The target is cytochrome b-c1 complex subunit 7 from green plants (Viridiplantae).

Target sequence: MALSAFTRWLTDPSRNWFARQHCKTVSRRLKNYGLRYDDLYDPMYDLDIKEALARLPRGIVDARNQRLKRAMDLSMKHEYLSKDLQAKQTPFRSYLQDMLALVKKERAEREALGALPLYQRTIP

Starting nanobody, numbered sequentially along its chain: EVQLVESGGGLVQPGRSLTLSCAASGFPVSTYVMGWYRQAPGKQRELVAAILFGATLYADSVKGRFTISRDNAKNSIYLQMNSLRPEDTALYYCAAIHVLRPLSYWGQGTQVTVSS

Modelled complex:
């Protein structure tokens, strides 16, 4: 799904040239530090992100944390990954988008139900 | 407009604790690698701790003793320093490094002195 969203963004008529340049820049900078776009979603800022990460398999979350630690080390040393390792990166391979969409859908459903009087849970 | 302001430094005895604060203005801390560096007299500046998107990184010399944290509501980061040693004596700097842009900001530093 991240690839589909990425493709739709690239074909936006109002942003096709500038959107393409921005995507190239983002891709290059993600590869410099071995990051994926989904790594940039911050669980300390957004409770939906925190929930989504809590529901993902541990191996996926552990890999995310390892990528973030490597990126912090590289950025604080003013270094990049080697060119060989940069070539092996998949910056737009998604792991979070489906779970995040599910979490957001469930929250919206709860909010819609929360707008109803409490008696809805007790009405026969 | 962009500022990083450290506070909480001081003179403490070995074995005691101290909490450093770094308040940021002009940008949200959540979008940067936020970290603490320190520089002792005659030594090179070294990374102490960093935090990014829920992950943390520590220098080996402080693992288990120091803890970095972030408070988005106060737009601040903190360094909890426990079991302080004379070797921790240094000027401590807060730094912010943007992951995707060539932007970095540094604070003025706060002095921590560990001495009996």
């Amino acid at each position: 799904m991240a690839l589909s969203a990425f493709t739709r963004w690239l074909t936006d008529p109002s942003r096709n040239w500038f959107a393409r340049q921005h995507c190239k820049t983002v891709s290059r900078r993600l590869k410099n530090y071995g990051l994926r776009y989904d790594d940039l979603y911050d669980p300390m800022y957004d409770l939906d992100i925190k929930e989504a990460l809590a529901r993902l398999p541990r191996g996926i979350v552990d890999a995310r944390n390892q990528r973030l630690k490597r990126a912090m080390d590289l950025s604080m040393k003013h270094e990049y990954l080697s060119k060989d390792l940069q070539a092996k990166q998949t910056p737009f391979r998604s792991y979070l988008q489906d779970m995040l969409a599910l979490v957001k859908k469930e929250r919206a459903e709860r909010e819609a139900l929360g707008a109803l009087p409490l008696y809805q849970r007790t009405i026969p | 407009e962009v500022q990083l302001v450290e506070s909480g430094g001081g003179l403490v005895q070995p074995g005691r604790s101290l909490t450093l604060s770094c308040a940021a203005s002009g940008f949200p801390v959540s979008t940067y690698v936020m970290g603490w560096y320190r520089q002792a007299p005659g030594k090179q500046r070294e990374l102490v701790a960093a935090i990014l998107f829920g992950a943390t990184l520590y220098a080996d010399s402080v693992k288990g003793r120091f803890t970095i944290s972030r408070d988005n509501a106060k737009n601040s980061i903190y360094l909890q320093m426990n079991s302080l040693r004379p070797e921790d004596t240094a000027l401590y700097y807060c730094a912010a490094i943007h992951v995707l842009r060539p932007l970095s900001y540094w604070g003025q530093g706060t002095q921590v002195t560990v001495s009996s």

All structures and binding effects here are computed rather than measured, and may be mistaken.

The first step changes the binder's isoleucine 51 to threonine, in CDR2, and predicted binding is essentially unchanged. Ile51 rests against target Met44, whereas the smaller threonine only grazes target Met72. New contacts elsewhere, including a hydrogen bond from binder Ser30 to target Tyr45, may offset the loss. Only improvements are carried forward, so the starting design remains the running best.

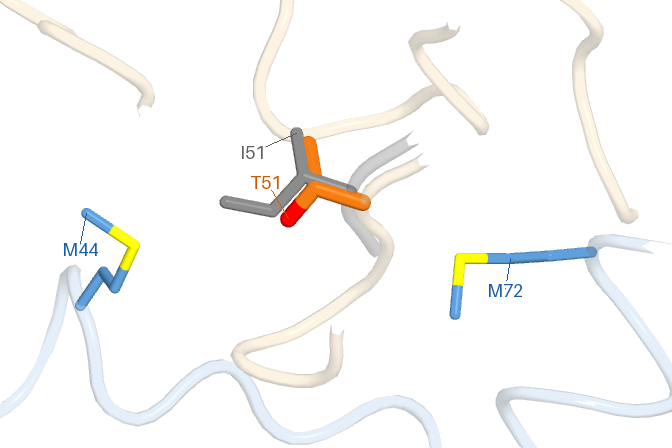
Isoleucine 51 to threonine near target Met44 and Met72, with the old side chain gray, the new one orange and target residues blue. These views use one predicted model apiece and draw its polar contacts as dashes; the text counts only contacts that most of the models share.

Next comes valine 33 to glutamate, in CDR1, and predicted affinity decreases sharply. Val33 lies against target Met72, and the variant has no reliable placement on the target. Burying a carboxylate beside a nonpolar methionine probably costs too much lost hydration.

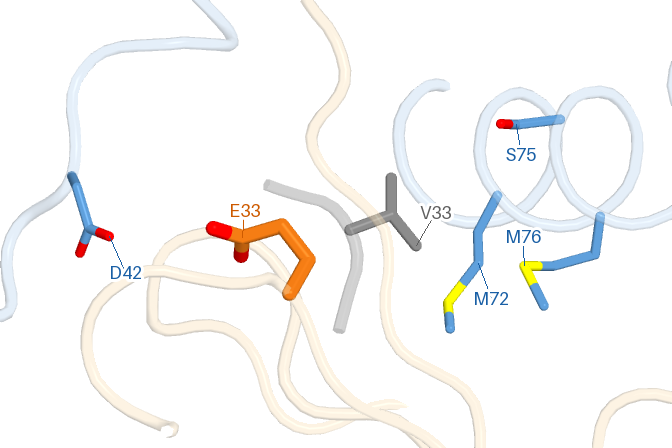
Valine 33 to glutamate, with target Asp42, Met72, Ser75 and Met76.

Step three combines glycine 54 to asparagine, leucine 100 to arginine and arginine 101 to lysine, and scores far below the running best. In CDR3, Leu100 packs against target Arg29 and Leu30 and hydrogen-bonds to Arg29 through its backbone; the other two positions hardly reach the target. No dependable complex emerges. Repulsion between the new arginine and target Arg29 is plausible, though this step cannot isolate it.

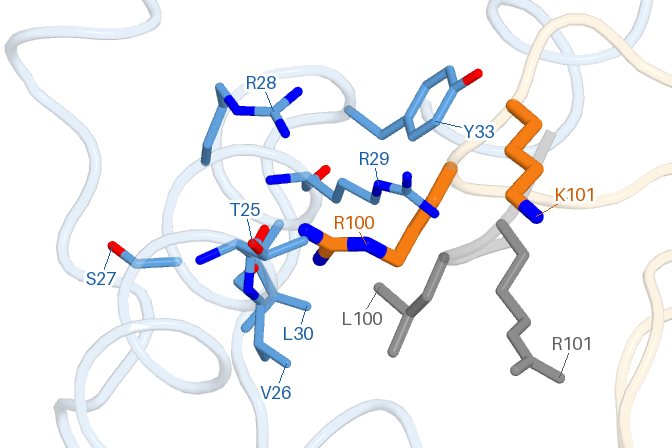
Leucine 100 to arginine and arginine 101 to lysine, overlaid on the earlier pose near target Arg29, Leu30 and Tyr33.

With phenylalanine 53 to lysine, alanine 55 to phenylalanine and leucine 100 to tryptophan, the modelled interaction gets much weaker. In CDR2, Phe53 touches target Leu40, Asp42 and Leu68 while its backbone hydrogen-bonds to target Arg64, and Ala55 also meets target Leu68. The variant's position is uncertain. A charge among these leucines, or added bulk at the other sites, could spoil the fit.

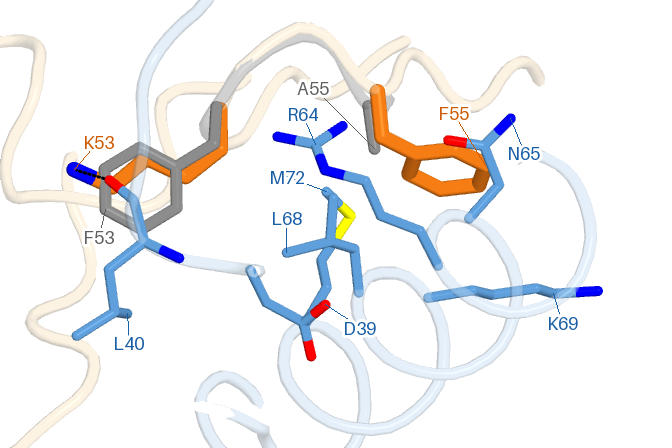
Phenylalanine 53 to lysine and alanine 55 to phenylalanine, with target Leu40, Arg64 and Leu68.

Step five tries phenylalanine 53 to leucine, glycine 54 to valine and proline 102 to aspartate. Predicted binding is greatly reduced, with no clear binding mode. Leucine keeps position 53 nonpolar, but valine may crowd the spot where Gly54 skims target Asp42, Pro43 and Met44. Binder Pro102 has no lasting contact, though replacing it could reshape CDR3.

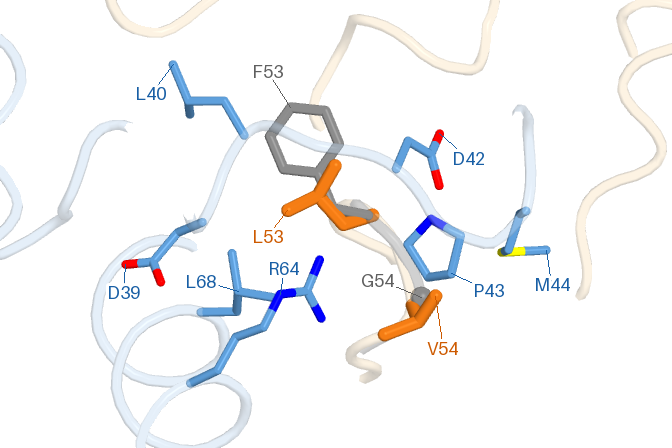
Phenylalanine 53 to leucine and glycine 54 to valine, overlaid on the earlier pose near target Leu40, Asp42 and Met44.

The combination of serine 30 to lysine, phenylalanine 53 to tryptophan and valine 99 to asparagine is computed to be highly unfavorable. Beforehand, Ser30 in CDR1 leans on target Tyr45, and Val99 in CDR3 brushes target Tyr33, Leu35 and Leu40. Afterward the binder cannot be placed reliably. Tryptophan may be too large, or asparagine too polar for its greasy neighbors.

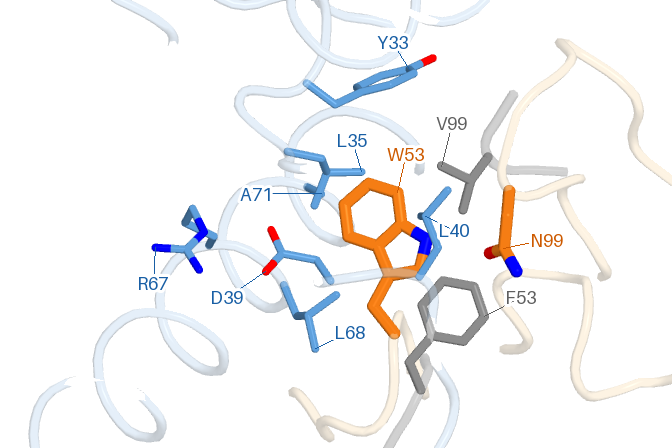
Phenylalanine 53 to tryptophan and valine 99 to asparagine, overlaid on the earlier pose near target Tyr33, Leu35 and Leu40.

Step seven changes proline 102 to glycine, leaving predicted affinity about the same. Proline has no steady partner, and glycine only just reaches target Arg29. Binder Val33 gains contact with target Met76, and binder Val99 with target Tyr33, without evident benefit. The replacement is not kept.

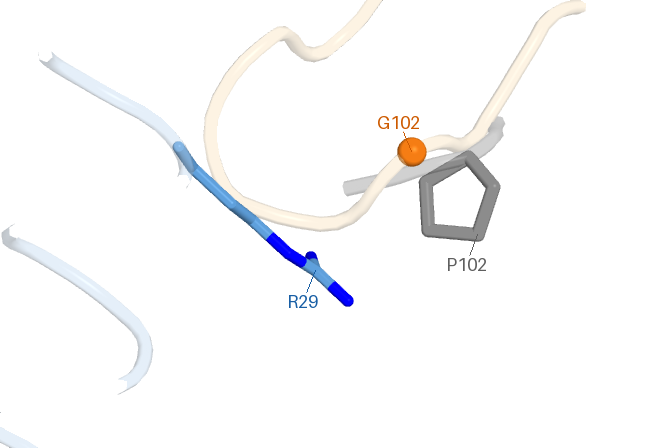
Proline 102 to glycine, with target Arg29.

Changing glycine 35 to isoleucine, phenylalanine 53 to asparagine and leucine 100 to tyrosine gives a variant that scores below the running best. Its contacts are too uncertain to read. Binder Gly35 lies just within reach of target Met76, so isoleucine might crowd it, while asparagine offers little nonpolar surface to target Leu40 and Leu68.

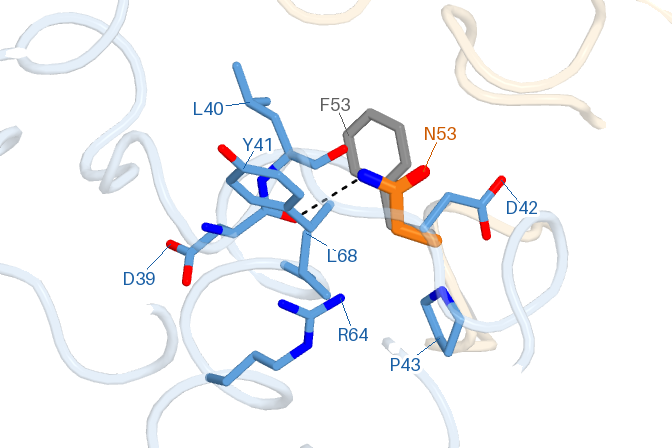
Phenylalanine 53 to asparagine, with target Leu40, Asp42, Arg64 and Leu68.

Step nine makes a single replacement, leucine 100 to aspartate, and predicted affinity decreases steeply. No trustworthy bound arrangement remains. Aspartate might seem a natural partner for target Arg29, but leucine's packing against that residue and target Leu30 apparently matters more than an opposite charge.

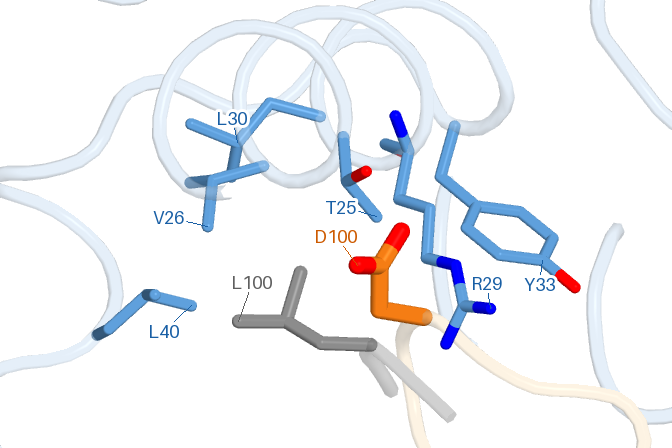
Leucine 100 to aspartate, overlaid on the earlier pose near target Arg29, Leu30 and Leu40.

After alanine 50 to threonine, leucine 52 to threonine and leucine 57 to phenylalanine, all in CDR2, the modelled interaction gets far weaker. Leu52 covers target Leu68 and Met72, Leu57 meets target Met72 and Asp73, and Ala50 sits at the edge of target Met72 and Met76. The variant has no convincing placement, perhaps because new hydroxyls and a rigid ring match this helix face poorly.

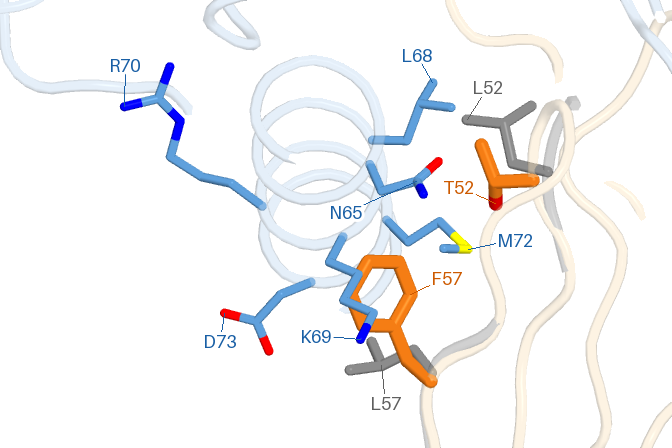
Leucine 57 to phenylalanine and leucine 52 to threonine, overlaid on the earlier pose near target Leu68, Met72 and Asp73.

Step eleven changes isoleucine 97 to serine, in CDR3, and predicted binding is improved. Isoleucine packs against target Ser75 and Met76. Serine gives up the methionine contact but hydrogen-bonds to both the side chain and backbone of target Ser75. Binder Val33 also gains contact with target Met76, and binder Ala50 with target Met72. A small hydroxyl group seems to suit this polar spot, and the Ser97 design becomes the running best.

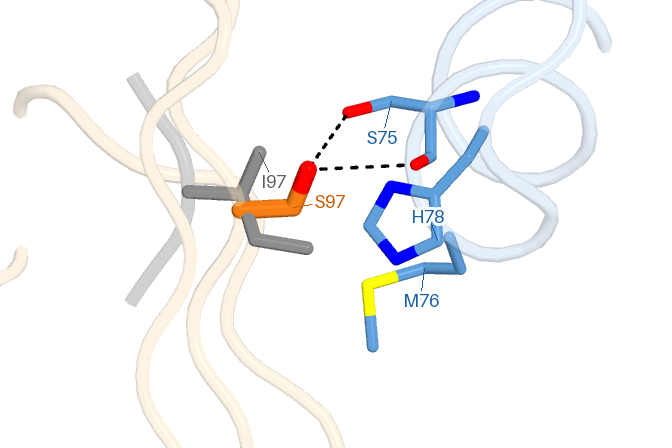
Isoleucine 97 to serine, with target Ser75, Met76 and His78.

On that background, serine 104 to aspartate is computed to be strongly unfavorable. Ser104, in CDR3, only grazes target His78, yet the variant lacks a well-defined complex. The contacts do not explain so large an effect.

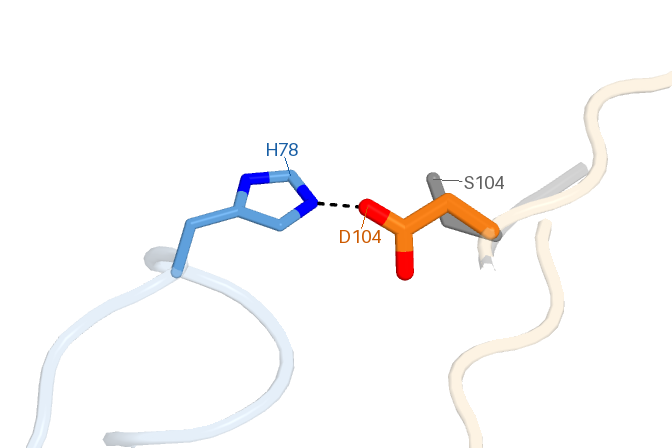
Serine 104 to aspartate, with target His78.

Changing arginine 101 to leucine leaves predicted binding roughly unchanged. Binder Arg101 holds a positive charge close to target Arg29, while leucine makes only glancing contact there. Removing that apparent repulsion brings no clear benefit, so the arginine stays.

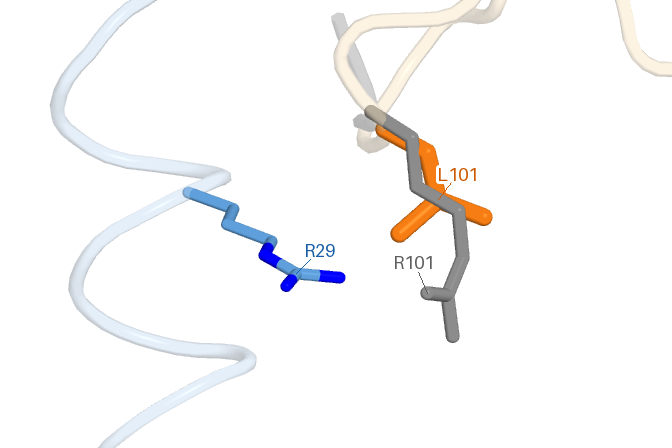
Arginine 101 to leucine, with target Arg29.

Step fourteen brings together phenylalanine 53 to arginine, glycine 54 to glutamate and alanine 55 to glycine, and scores far below the running best. The new contacts cannot be assigned reliably. Arginine would put charge beside target Leu40 and Leu68, glutamate could repel target Asp42, and glycine removes the methyl group near target Leu68. Any of these may contribute.

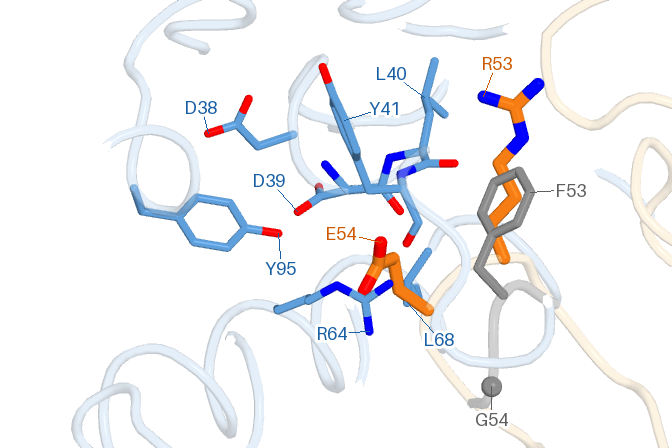
Phenylalanine 53 to arginine and glycine 54 to glutamate, overlaid on the earlier pose near target Asp39, Leu40 and Arg64.

With valine 33 to threonine, glycine 54 to arginine and threonine 56 to tyrosine, predicted affinity decreases greatly. Val33 now touches target Met72 and Met76, while Thr56 skims target Lys69 and Met72. No clear bound position is found. Polarity beside the methionines, or two much larger side chains in CDR2, could be responsible.

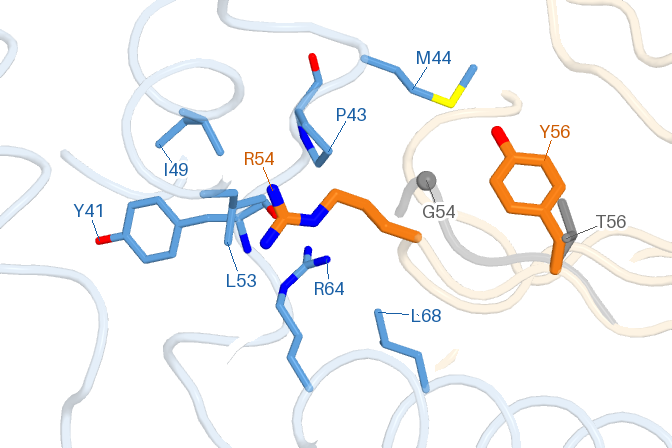
Glycine 54 to arginine and threonine 56 to tyrosine, overlaid on the earlier pose near target Pro43, Met44 and Leu68.

Step sixteen repeats proline 102 to glycine, now alongside Ser97, and the modelled interaction gets much weaker. Glycine lightly touches target Arg29 and Tyr33, and the binder shifts. Its Tyr37, Leu47 and Leu57 pick up target Asp73, Lys69 and Asn65, respectively. However, binder Val33 loses its packing and Tyr37 its hydrogen bond with target Met76, and binder Ala50 leaves target Met72. A more flexible loop may permit this shift, though the same replacement is neutral in the starting design.

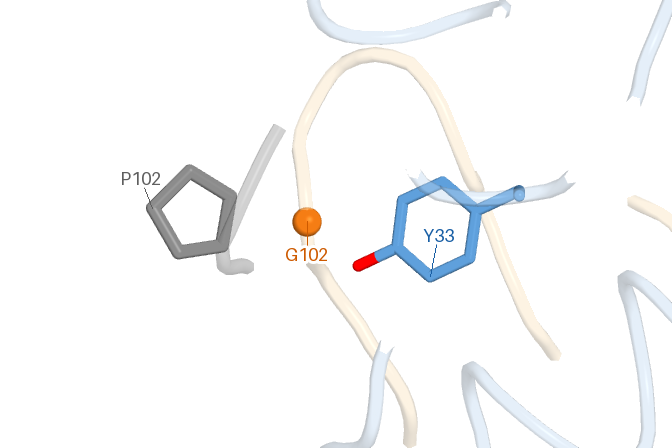
Proline 102 to glycine, with target Tyr33.

Next are alanine 50 to phenylalanine, alanine 55 to isoleucine and leucine 100 to glutamine, and predicted binding is sharply reduced. The alanines already touch target Met72 and Leu68, respectively, so larger groups may not fit. Glutamine also brings polarity to target Leu30. Without a dependable model of the complex, these remain guesses.

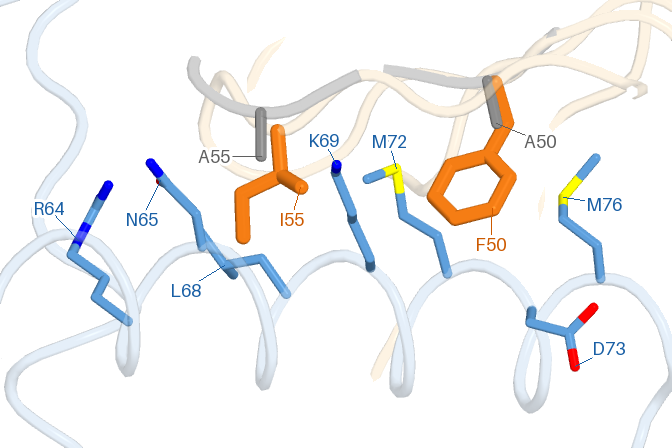
Alanine 55 to isoleucine and alanine 50 to phenylalanine, overlaid on the earlier pose near target Leu68, Met72 and Met76.

Step eighteen combines phenylalanine 53 to alanine, valine 99 to isoleucine and proline 102 to glycine, and predicted affinity increases greatly. Ala53 loses the contact with target Asp42 but keeps target Leu40 and Leu68, along with its backbone hydrogen bond to target Arg64. Ile99 packs against target Tyr33 and Leu35, which valine only brushes. Binder Leu100 trades packing with target Arg29 for Leu40 and regains its backbone hydrogen bond to Arg29. Meanwhile, binder Ser97 loses its bond to the backbone of target Ser75, and binder Asn72 its contact with target Tyr45. Removing the ring may make room for CDR3 to settle onto the nonpolar patch, but no single replacement can be credited. All three are kept.

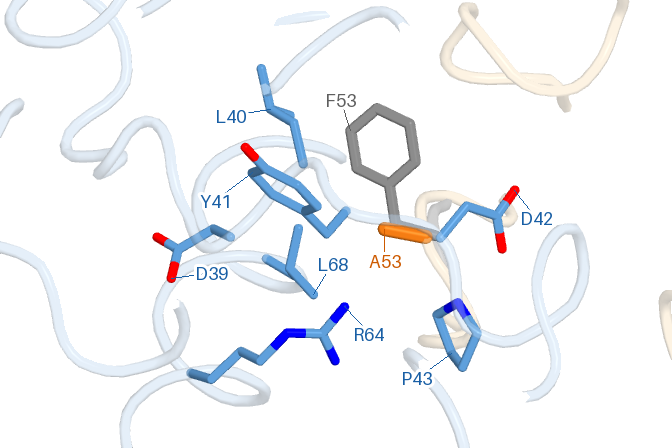
Phenylalanine 53 to alanine, with target Leu40, Asp42, Arg64 and Leu68.

The best design overall carries Ala53, Ser97, Ile99 and Gly102. It scores far above the start, and its interface is predicted with confidence.

Final sequence: EVQLVESGGGLVQPGRSLTLSCAASGFPVSTYVMGWYRQAPGKQRELVAAILAGATLYADSVKGRFTISRDNAKNSIYLQMNSLRPEDTALYYCAASHILRGLSYWGQGTQVTVSS

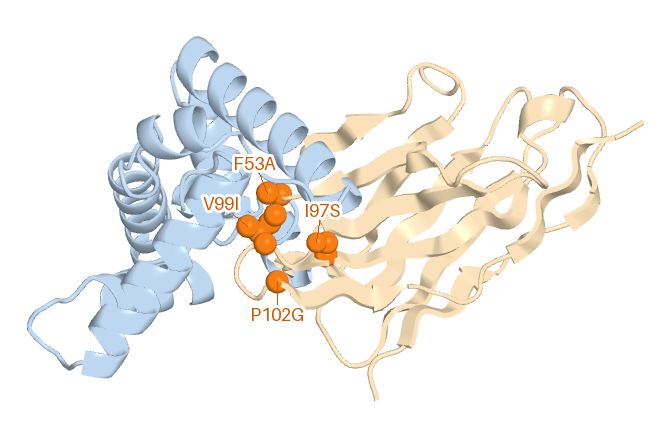
The whole final complex, with the target pale blue, the binder pale orange and side chains that differ from the start as orange spheres.

The predictions favor a binder that covers target Leu68, Met72 and Met76 with closely fitting, mostly nonpolar side chains: Val33, Tyr37, Leu47, Ala50, Leu52, Ala55 and Leu57. For the patch formed by target Leu30, Tyr33, Leu35 and Leu40, they favor aliphatic Ile99 and Leu100, in combination with small Ala53 and Gly102. Polar contacts complete the modelled interface. Binder Ser97 hydrogen-bonds to target Ser75, binder Arg70 forms a salt bridge with target Asp42, and binder Asn72 bonds to the backbone of target Met44. The binder's backbone at 53 and 100 engages target Arg64 and Arg29.

The clearest things to avoid are acidic side chains at binder positions 33, 100 and 104, each computed to be highly unfavorable alone. Charge at 53 and added bulk at 50, 54 or 55 also look risky, although that evidence comes only from combined replacements. Glycine at 102 needs judging with its neighbors, since it appears in neutral, much weaker and much stronger predicted outcomes.